# Nanobody edits against a Thorarchaeota PNKP phosphatase domain

The target was the polynucleotide kinase PNKP phosphatase domain-containing protein from Candidatus Thorarchaeota archaeon SMTZ-45.

Target sequence (possibly one domain of the protein): MATYAVDIDGTLCVEDRDWWKYAEAKPIKRNIAKINRLYREGHTIVLYTSRYEDDREVTAKWMKKHGVNYHRIEFGKFRADFYIDSVAKRPEEL

Starting nanobody, numbered sequentially along the chain: EVQLVESGGGVVQPGGSLRLSCVASRIDFAGLDFAWYRQTPGNQRDWLATISIPGYTRYADSVKGRFTVSRDNAKNTVYLQMNSLRPEDTALYYCRDRKYQYWGQGTLVTVSS

Here is the predicted structure of the unmutated complex.
């Protein structure tokens, strides 16, 4: 029983820097399936995104549309070229 | 420093209209996305509308069809046209750029009979 902080752009959907296209973002179905498995196994799934708070409504609607299971969405992740973290996992490792 | 100054608030009857203005200074206005928010006492600020650099817009479901966001790059100004106003639209209204994320003092809109 762990908590997973899960990125959105580039992880659950194909990344596009144009926020007005978020409603139509193409899902990465294999990664969504992995996150949904972790959810069913009893882990806490927190979506952790560099998107802005004003994208909350379109983001939540997209998650419902594509069947993503999660407990909450945290907006405003610090934007960086790389993240270095002792507990980081790439989606391929799941 | 970047400054965002909202104006155009006031007292209006239900069903009325108001146009809010947000003048931005000391920034490259044409290179920024802007959003409108509102706040009632004791609550978090609610997102209402966003306008992109090329002019794409998105609205919260609560105001879609009644509110219109627009921009005038020549005047460094973002507008919020509010039609069919209701008592529940009473709030302090703020604009915000997406890059610097500063808040102004806001402009008060009161909708009462």
């Amino acid at each position: 029983m762990a908590t997973y902080a899960v990125d959105i752009d580039g992880t659950l959907c194909v990344e596009d820097r144009d926020w007005w296209k978020y409603a139509e973002a193409k899902p990465i179905k294999r990664n969504i399936a992995k996150i949904n498995r972790l959810y069913r196994e009893g882990h806490t799934i927190v979506l952790y995104t560099s998107r802005y708070e004003d994208d909350r409504e379109v983001t939540a609607k997209w998650m419902k549309k594509h069947g993503v299971n999660y407990h909450r969405i945290e907006f405003g992740k610090f934007r960086a070229d790389f993240y270095i973290d002792s507990v980081a996992k790439r989606p391929e490792e799941l | 420093e970047v400054q965002l100054v909202e104006s155009g608030g006031g007292v209006v009857q239900p069903g009325g209209s108001l146009r809010l203005s947000c003048v931005a200074s000391r920034i490259d206005f044409a290179g920024l996305d802007f959003a409108w928010y509102r706040q009632t006492p004791g609550n978090q600020r609610d997102w209402l509308a966003t306008i992109s650099i090329p002019g794409y817009t998105r609205y919260a479901d609560s105001v879609k069809g009644r509110f219109t966001v627009s921009r005038d790059n020549a005047k460094n100004t973002v507008y919020l046209q509010m039609n069919s106003l209701r008592p529940e639209d009473t709030a302090l209204y703020y604009c915000r750029d997406r890059k610097y994320q500063y808040w102004g003092q806001g402009t008060l809109v009161t909708v009462s009979s």

All structures were predicted, and the binding outcomes were computed from their interfaces rather than measured.

## Asp33→Thr and Tyr56→Asn

In the starting nanobody, the first template, Asp33 in CDR1 hydrogen-bonded to and rested against target Trp19. Tyr56 in CDR2 lay against target Trp20. The model said these edits greatly weakened the interface.

No reliable binding pose emerged. Contacts with both helical tryptophans had been altered at once, so either edit could have been responsible.

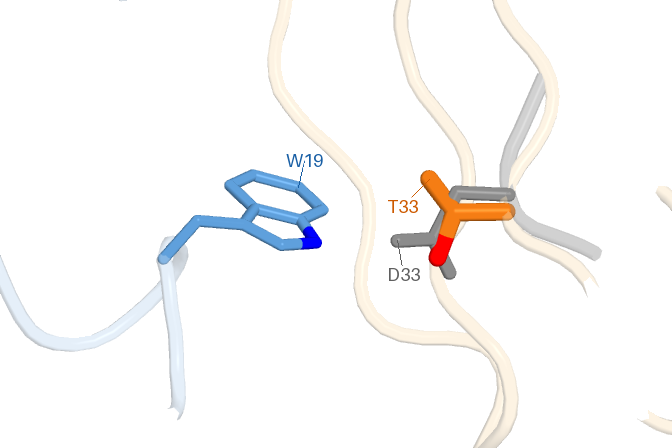
Asp33→Thr near target Trp19, with the old side chain gray, the new one orange and target residues blue. Throughout, dashed lines are the polar contacts of just the one model drawn; only those that persist from model to model count as bonds in the text.

## Ala35→His and Arg98→Ile

Binder Ala35 in CDR1 grazed target Asp54. Arg98 in CDR3 lay against target Trp19 and Tyr52 and formed salt bridges with Asp54 and Asp55. The predicted hold on the target became far looser.

The model could not place this binder confidently. Isoleucine cannot pair with acidic side chains, a plausible cost, though the larger histidine may also have crowded the site.

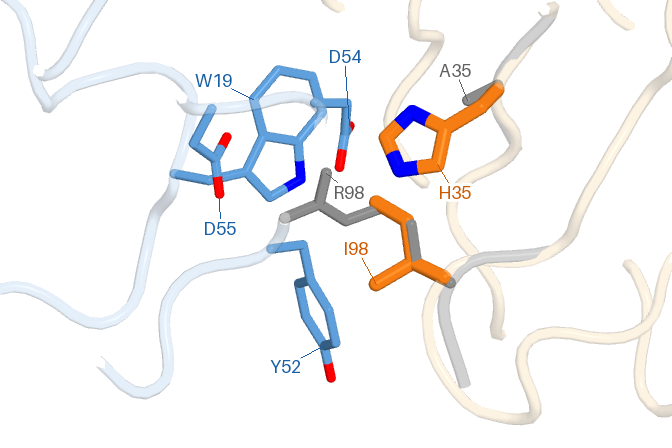
Arg98→Ile and Ala35→His overlaid on the template's pose, with target Trp19, Tyr52, Asp54 and Asp55.

## Ile51→Trp and Arg58→Trp

Both positions lay in CDR2. Ile51 only brushed target Trp19, whereas Arg58 hydrogen-bonded to its backbone, touched Trp19 and Val58, and paired with Asp55. This design was predicted to stick far worse than the template.

Its docking was unresolved. Two bulky rings may have been hard to accommodate, and a salt-bridging charge was gone.

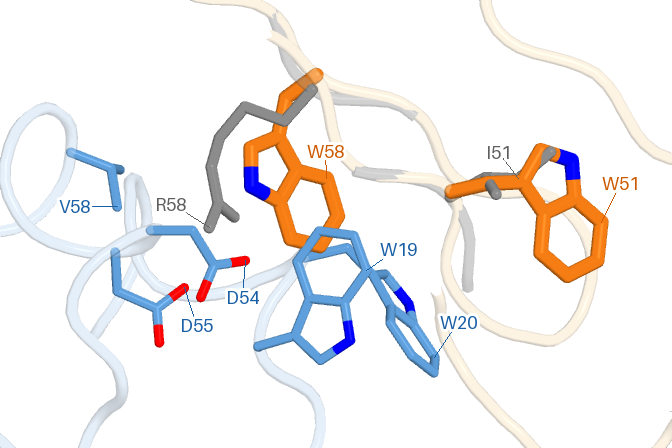
Arg58→Trp and Ile51→Trp overlaid on the template's pose, with target Trp19, Trp20, Asp54, Asp55 and Val58.

## Gly31→Ala and Ile53→Val

Neither Gly31 in CDR1 nor Ile53 in CDR2 touched the target consistently. The model said the pair of edits strengthened the interface, and this design became the template.

The new residues made no steady contact either, so direct contacts did not explain the gain. Alanine restricts the backbone more than glycine, so an effect on loop shape was possible.

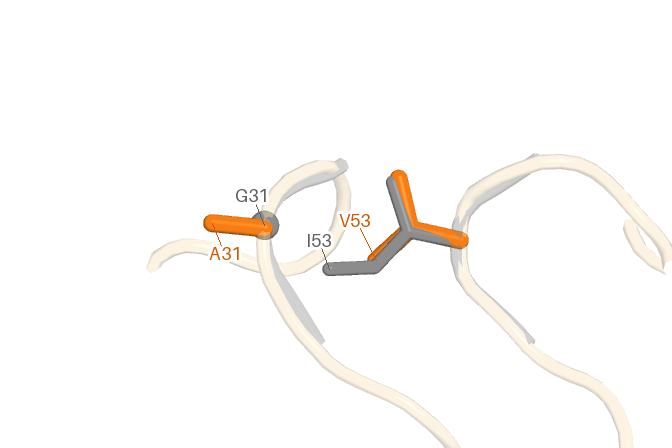
Gly31→Ala and Ile53→Val, with no target residue close enough to draw.

## Tyr56→His and Arg58→Asn

Binder Tyr56 rested on target Trp20. Arg58 hydrogen-bonded to the backbones of target Trp19 and Asp54, touched Trp19 and Val58, and paired with Asp55. The computed hold was neither appreciably tighter nor looser, and the template stayed.

His56 kept the packing against Trp20 and added a hydrogen bond to it. Asn58 only skimmed Trp19 and Val58, and binder Gln101 lost contact with target Tyr52. A gain at position 56 may have offset these losses; in this combination, at least, Arg58 was dispensable.

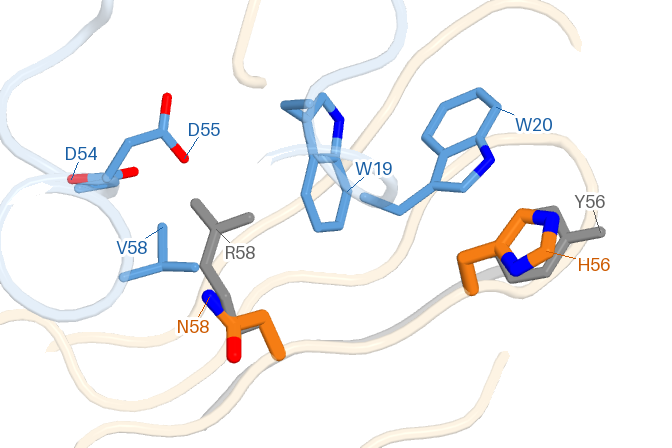
Arg58→Asn and Tyr56→His beside target Trp19, Trp20, Asp54, Asp55 and Val58.

## Arg58→Ala and Arg98→His

Both binder arginines touched target Trp19 and paired with Asp55, and Arg98 also paired with Asp54. The binder bearing these edits was expected to stick much worse than the template.

No trustworthy complex formed. Alanine is uncharged and histidine mostly so at neutral pH, which probably left the two aspartates without positive partners.

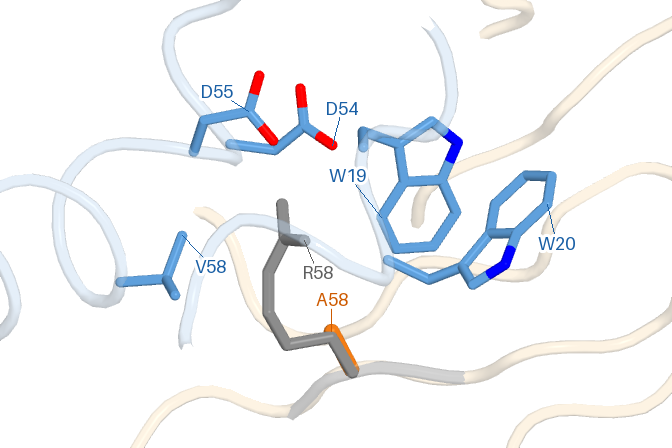
Arg58→Ala overlaid on the template's pose, with target Trp19, Trp20, Asp54, Asp55 and Val58.

## Tyr56→Lys and Arg58→Trp

Binder Tyr56 supplied a ring against target Trp20, while Arg58 supplied backbone hydrogen bonds and a salt bridge to Asp55. The model said the replacements sharply weakened the interface.

The binder's position was uncertain. Lysine offered Trp20 no ring, and tryptophan could not reproduce the arginine's charge pairing, but their effects could not be separated.

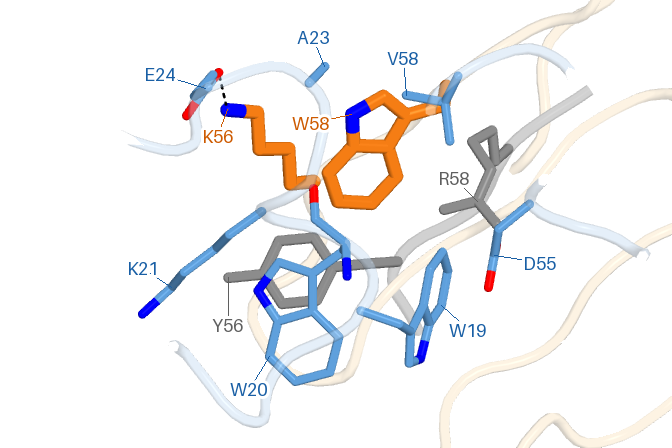
Arg58→Trp and Tyr56→Lys near target residues including Trp19, Trp20, Asp55 and Val58.

## Leu32→Asn and Tyr56→His

Leu32 in CDR1 had no steady target contact, and Tyr56 lay against target Trp20. The predicted hold grew tighter, and this design became the template.

Asn32 made no consistent contact, while His56 again both touched and hydrogen-bonded to Trp20, this time with Arg58 retained. A compact ring with polar nitrogens seemed to suit that tryptophan, although Asn32 could have contributed indirectly.

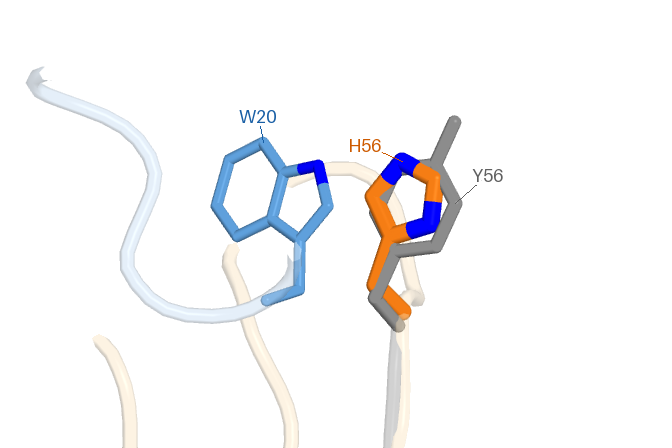
Tyr56→His beside target Trp20.

## Pro54→Ile and Arg98→Val

Pro54 in CDR2 sat against target Trp20. Arg98 touched target Trp19 and Tyr52 and paired with both aspartates. This binder was predicted to stick far worse than the template.

No convincing pose was found. Valine lacked arginine's reach and charge, and a branched isoleucine may also have distorted CDR2.

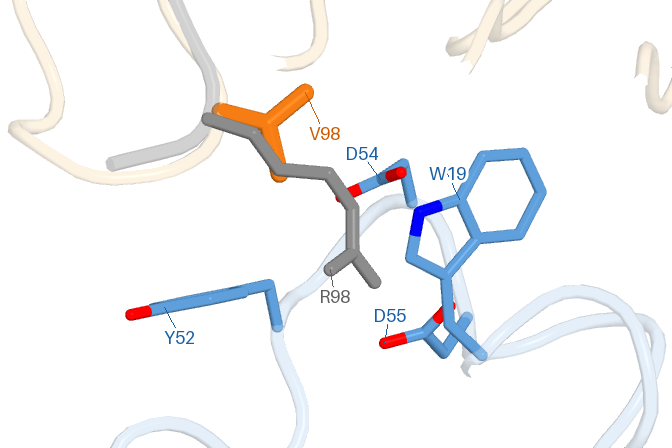
Arg98→Val overlaid on the template's pose, with target Trp19, Tyr52, Asp54 and Asp55.

## Pro54→Met and Gln101→Phe

Binder Pro54 touched target Trp20, and Gln101 in CDR3 touched Tyr52, in a target loop. The model said these edits weakened the interface.

Neither new residue held a steady contact, despite being large and hydrophobic. Binder Arg98 gained packing against target Asp54, but His56 lost its hydrogen bond to Trp20. That loss, together with the missing Tyr52 contact, may have accounted for the decline.

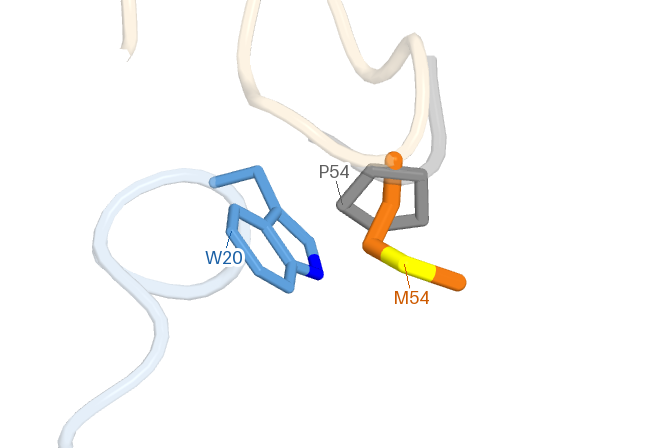
Pro54→Met near target Trp20.

## Asp33→Thr and Gln101→Arg

Binder Asp33 hydrogen-bonded to target Trp19, and Gln101 rested against Tyr52. The modelled hold became much looser.

The complex could not be predicted with confidence. Threonine is probably a poorer hydrogen-bond acceptor than aspartate here, and extra positive charge at position 101 brought no rescue.

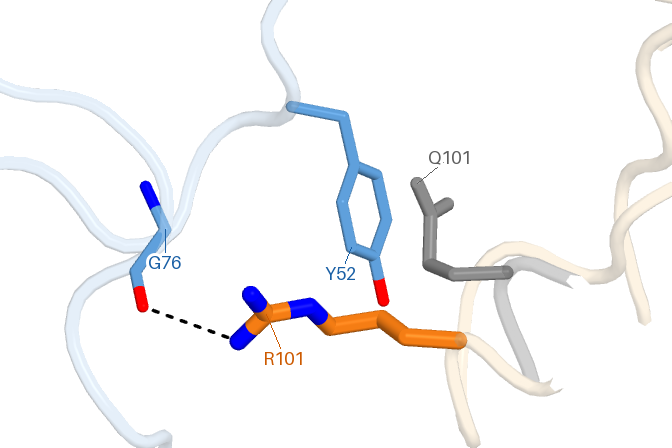
Gln101→Arg near target Tyr52 and Gly76.

## Thr50→Ile and Ser52→Glu

In CDR2, Thr50 touched target Trp19 and hydrogen-bonded to Asp54, while Ser52 nestled against Trp19 and Trp20. The edited binder was expected to stick far worse than the template.

It had no dependable docking arrangement. Isoleucine removed the hydrogen-bonding hydroxyl, and glutamate likely put too much bulk and negative charge beside the tryptophans.

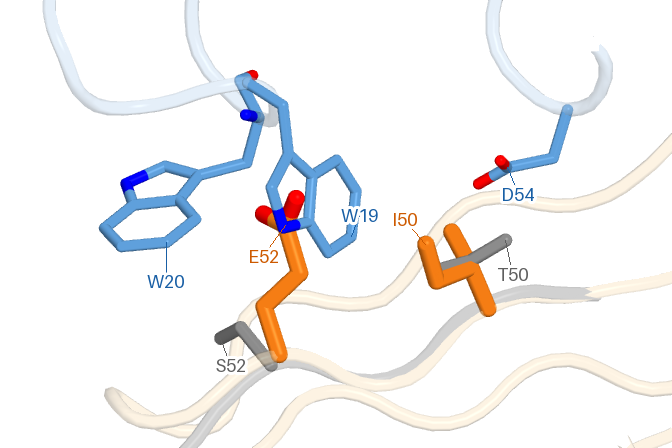
Ser52→Glu and Thr50→Ile overlaid on the template's pose, with target Trp19, Trp20 and Asp54.

## Asp33→Thr and Pro54→Ile

Binder Asp33 formed a hydrogen bond with target Trp19, and Pro54 met Trp20. The model said this pairing severely weakened the interface.

The pose was again unreliable. Every design carrying Thr33 had fared this way, suggesting that the aspartate mattered, though it was never changed alone.

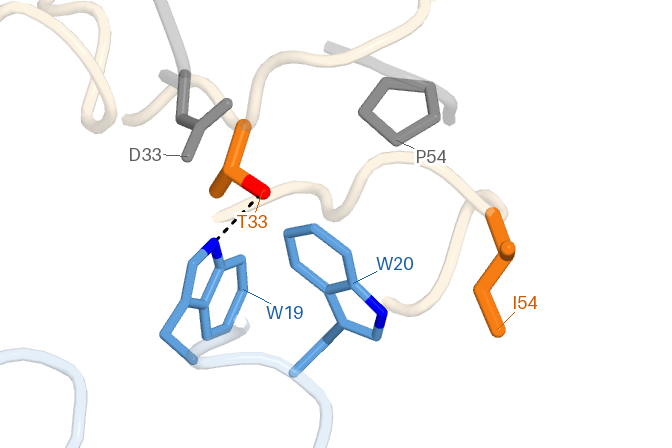
Asp33→Thr and Pro54→Ile near target Trp19 and Trp20.

## Pro54→Ile and Arg98→Lys

Binder Pro54 bordered target Trp20, while Arg98 contacted Trp19, Tyr52, Asp54 and Asp55. The computed hold was far looser.

The model settled on no credible complex. Lysine kept the charge but lacked the flat guanidinium group that can engage aromatic rings and two carboxylates together. However, Ile54 had appeared only in poorly ranked designs and could itself have been the cause.

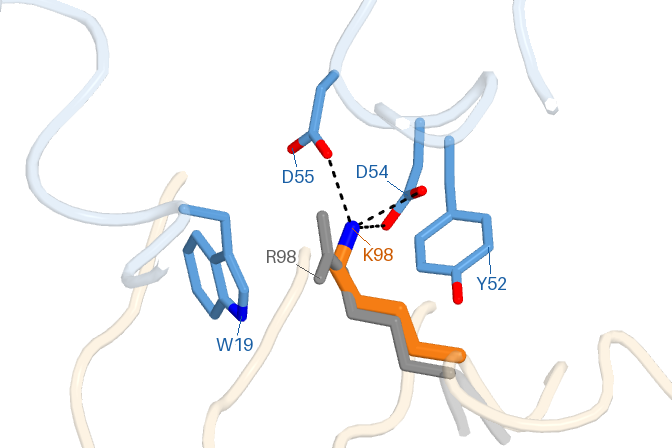
Arg98→Lys with target Trp19, Tyr52, Asp54 and Asp55.

## Ile51→Trp and Arg98→Met

Binder Ile51 made glancing contact with target Trp19, and Arg98 linked that ring and Tyr52 with the aspartate pair. This design was predicted to stick much worse than the template.

Its placement remained doubtful. Methionine offered length without salt bridges, and Trp51 may have disturbed the base of CDR2.

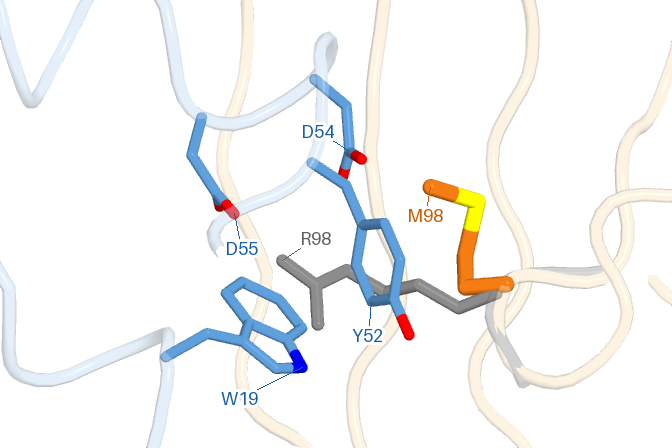
Arg98→Met overlaid on the template's pose, with target Trp19, Tyr52, Asp54 and Asp55.

## Ile51→Val and Pro54→Gly

Binder Ile51 lightly touched target Trp19, and Pro54 lay against Trp20. The model said these edits strengthened the interface, and both were kept.

Val51 still only grazed Trp19, and Gly54 had no steady contact, so the proline's packing was not essential. Elsewhere, binder Arg58 gained a salt bridge to target Asp54 and packing against Asp55, and framework Asp61 gained packing against Glu57. A smaller, more flexible CDR2 may have let the binder settle closer to the acidic helix.

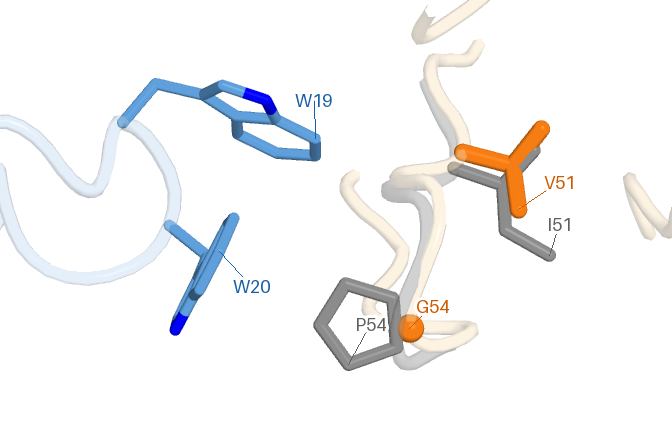
Ile51→Val and Pro54→Gly near target Trp19 and Trp20.

## The final design and what the target wants

That design was the best overall, carrying Gly31→Ala, Leu32→Asn, Ile51→Val, Ile53→Val, Pro54→Gly and Tyr56→His. Its predicted binding was far better than the start's, with a moderately confident interface.

Final sequence: EVQLVESGGGVVQPGGSLRLSCVASRIDFAANDFAWYRQTPGNQRDWLATVSVGGHTRYADSVKGRFTVSRDNAKNTVYLQMNSLRPEDTALYYCRDRKYQYWGQGTLVTVSS

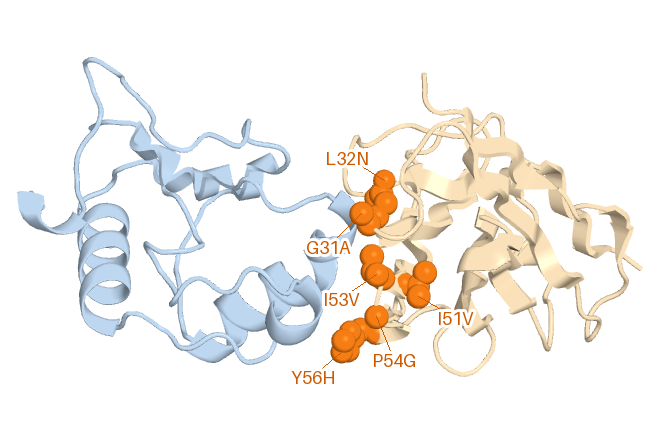
The final complex, with the target pale blue, the binder pale orange and side chains that differ from the start as orange spheres.

The predictions favored a binder that engaged both the target's tryptophans, Trp19 and Trp20, and its aspartates, Asp54 and Asp55. Binder Arg98 and Arg58 each touched Trp19 and paired with both aspartates. Every design replacing Arg98 fared far worse, whereas Asn58 was tolerated alongside His56.

Around the tryptophans, the model preferred compact polar side chains: Asp33 hydrogen-bonding to Trp19, Thr50 touching Trp19 and bonding to Asp54, Ser52 meeting both rings, and His56 packing and bonding with Trp20. Binder Gln101 covered target Tyr52, while Ala35 and framework Tyr37 and Trp47 met Asp54. Framework Asp61 paired with target Lys61 despite lying near the like-charged Glu57; these framework positions went untested.

The predictions argued against replacing Arg98 or Asp33, large hydrophobic residues at 51, 54 or 58, Asn or Lys at 56, and the Ile50 and Glu52 pair. They favored small residues at 51, 53 and 54, even without direct contacts. Since all edits came in pairs, each single-position preference remained an inference.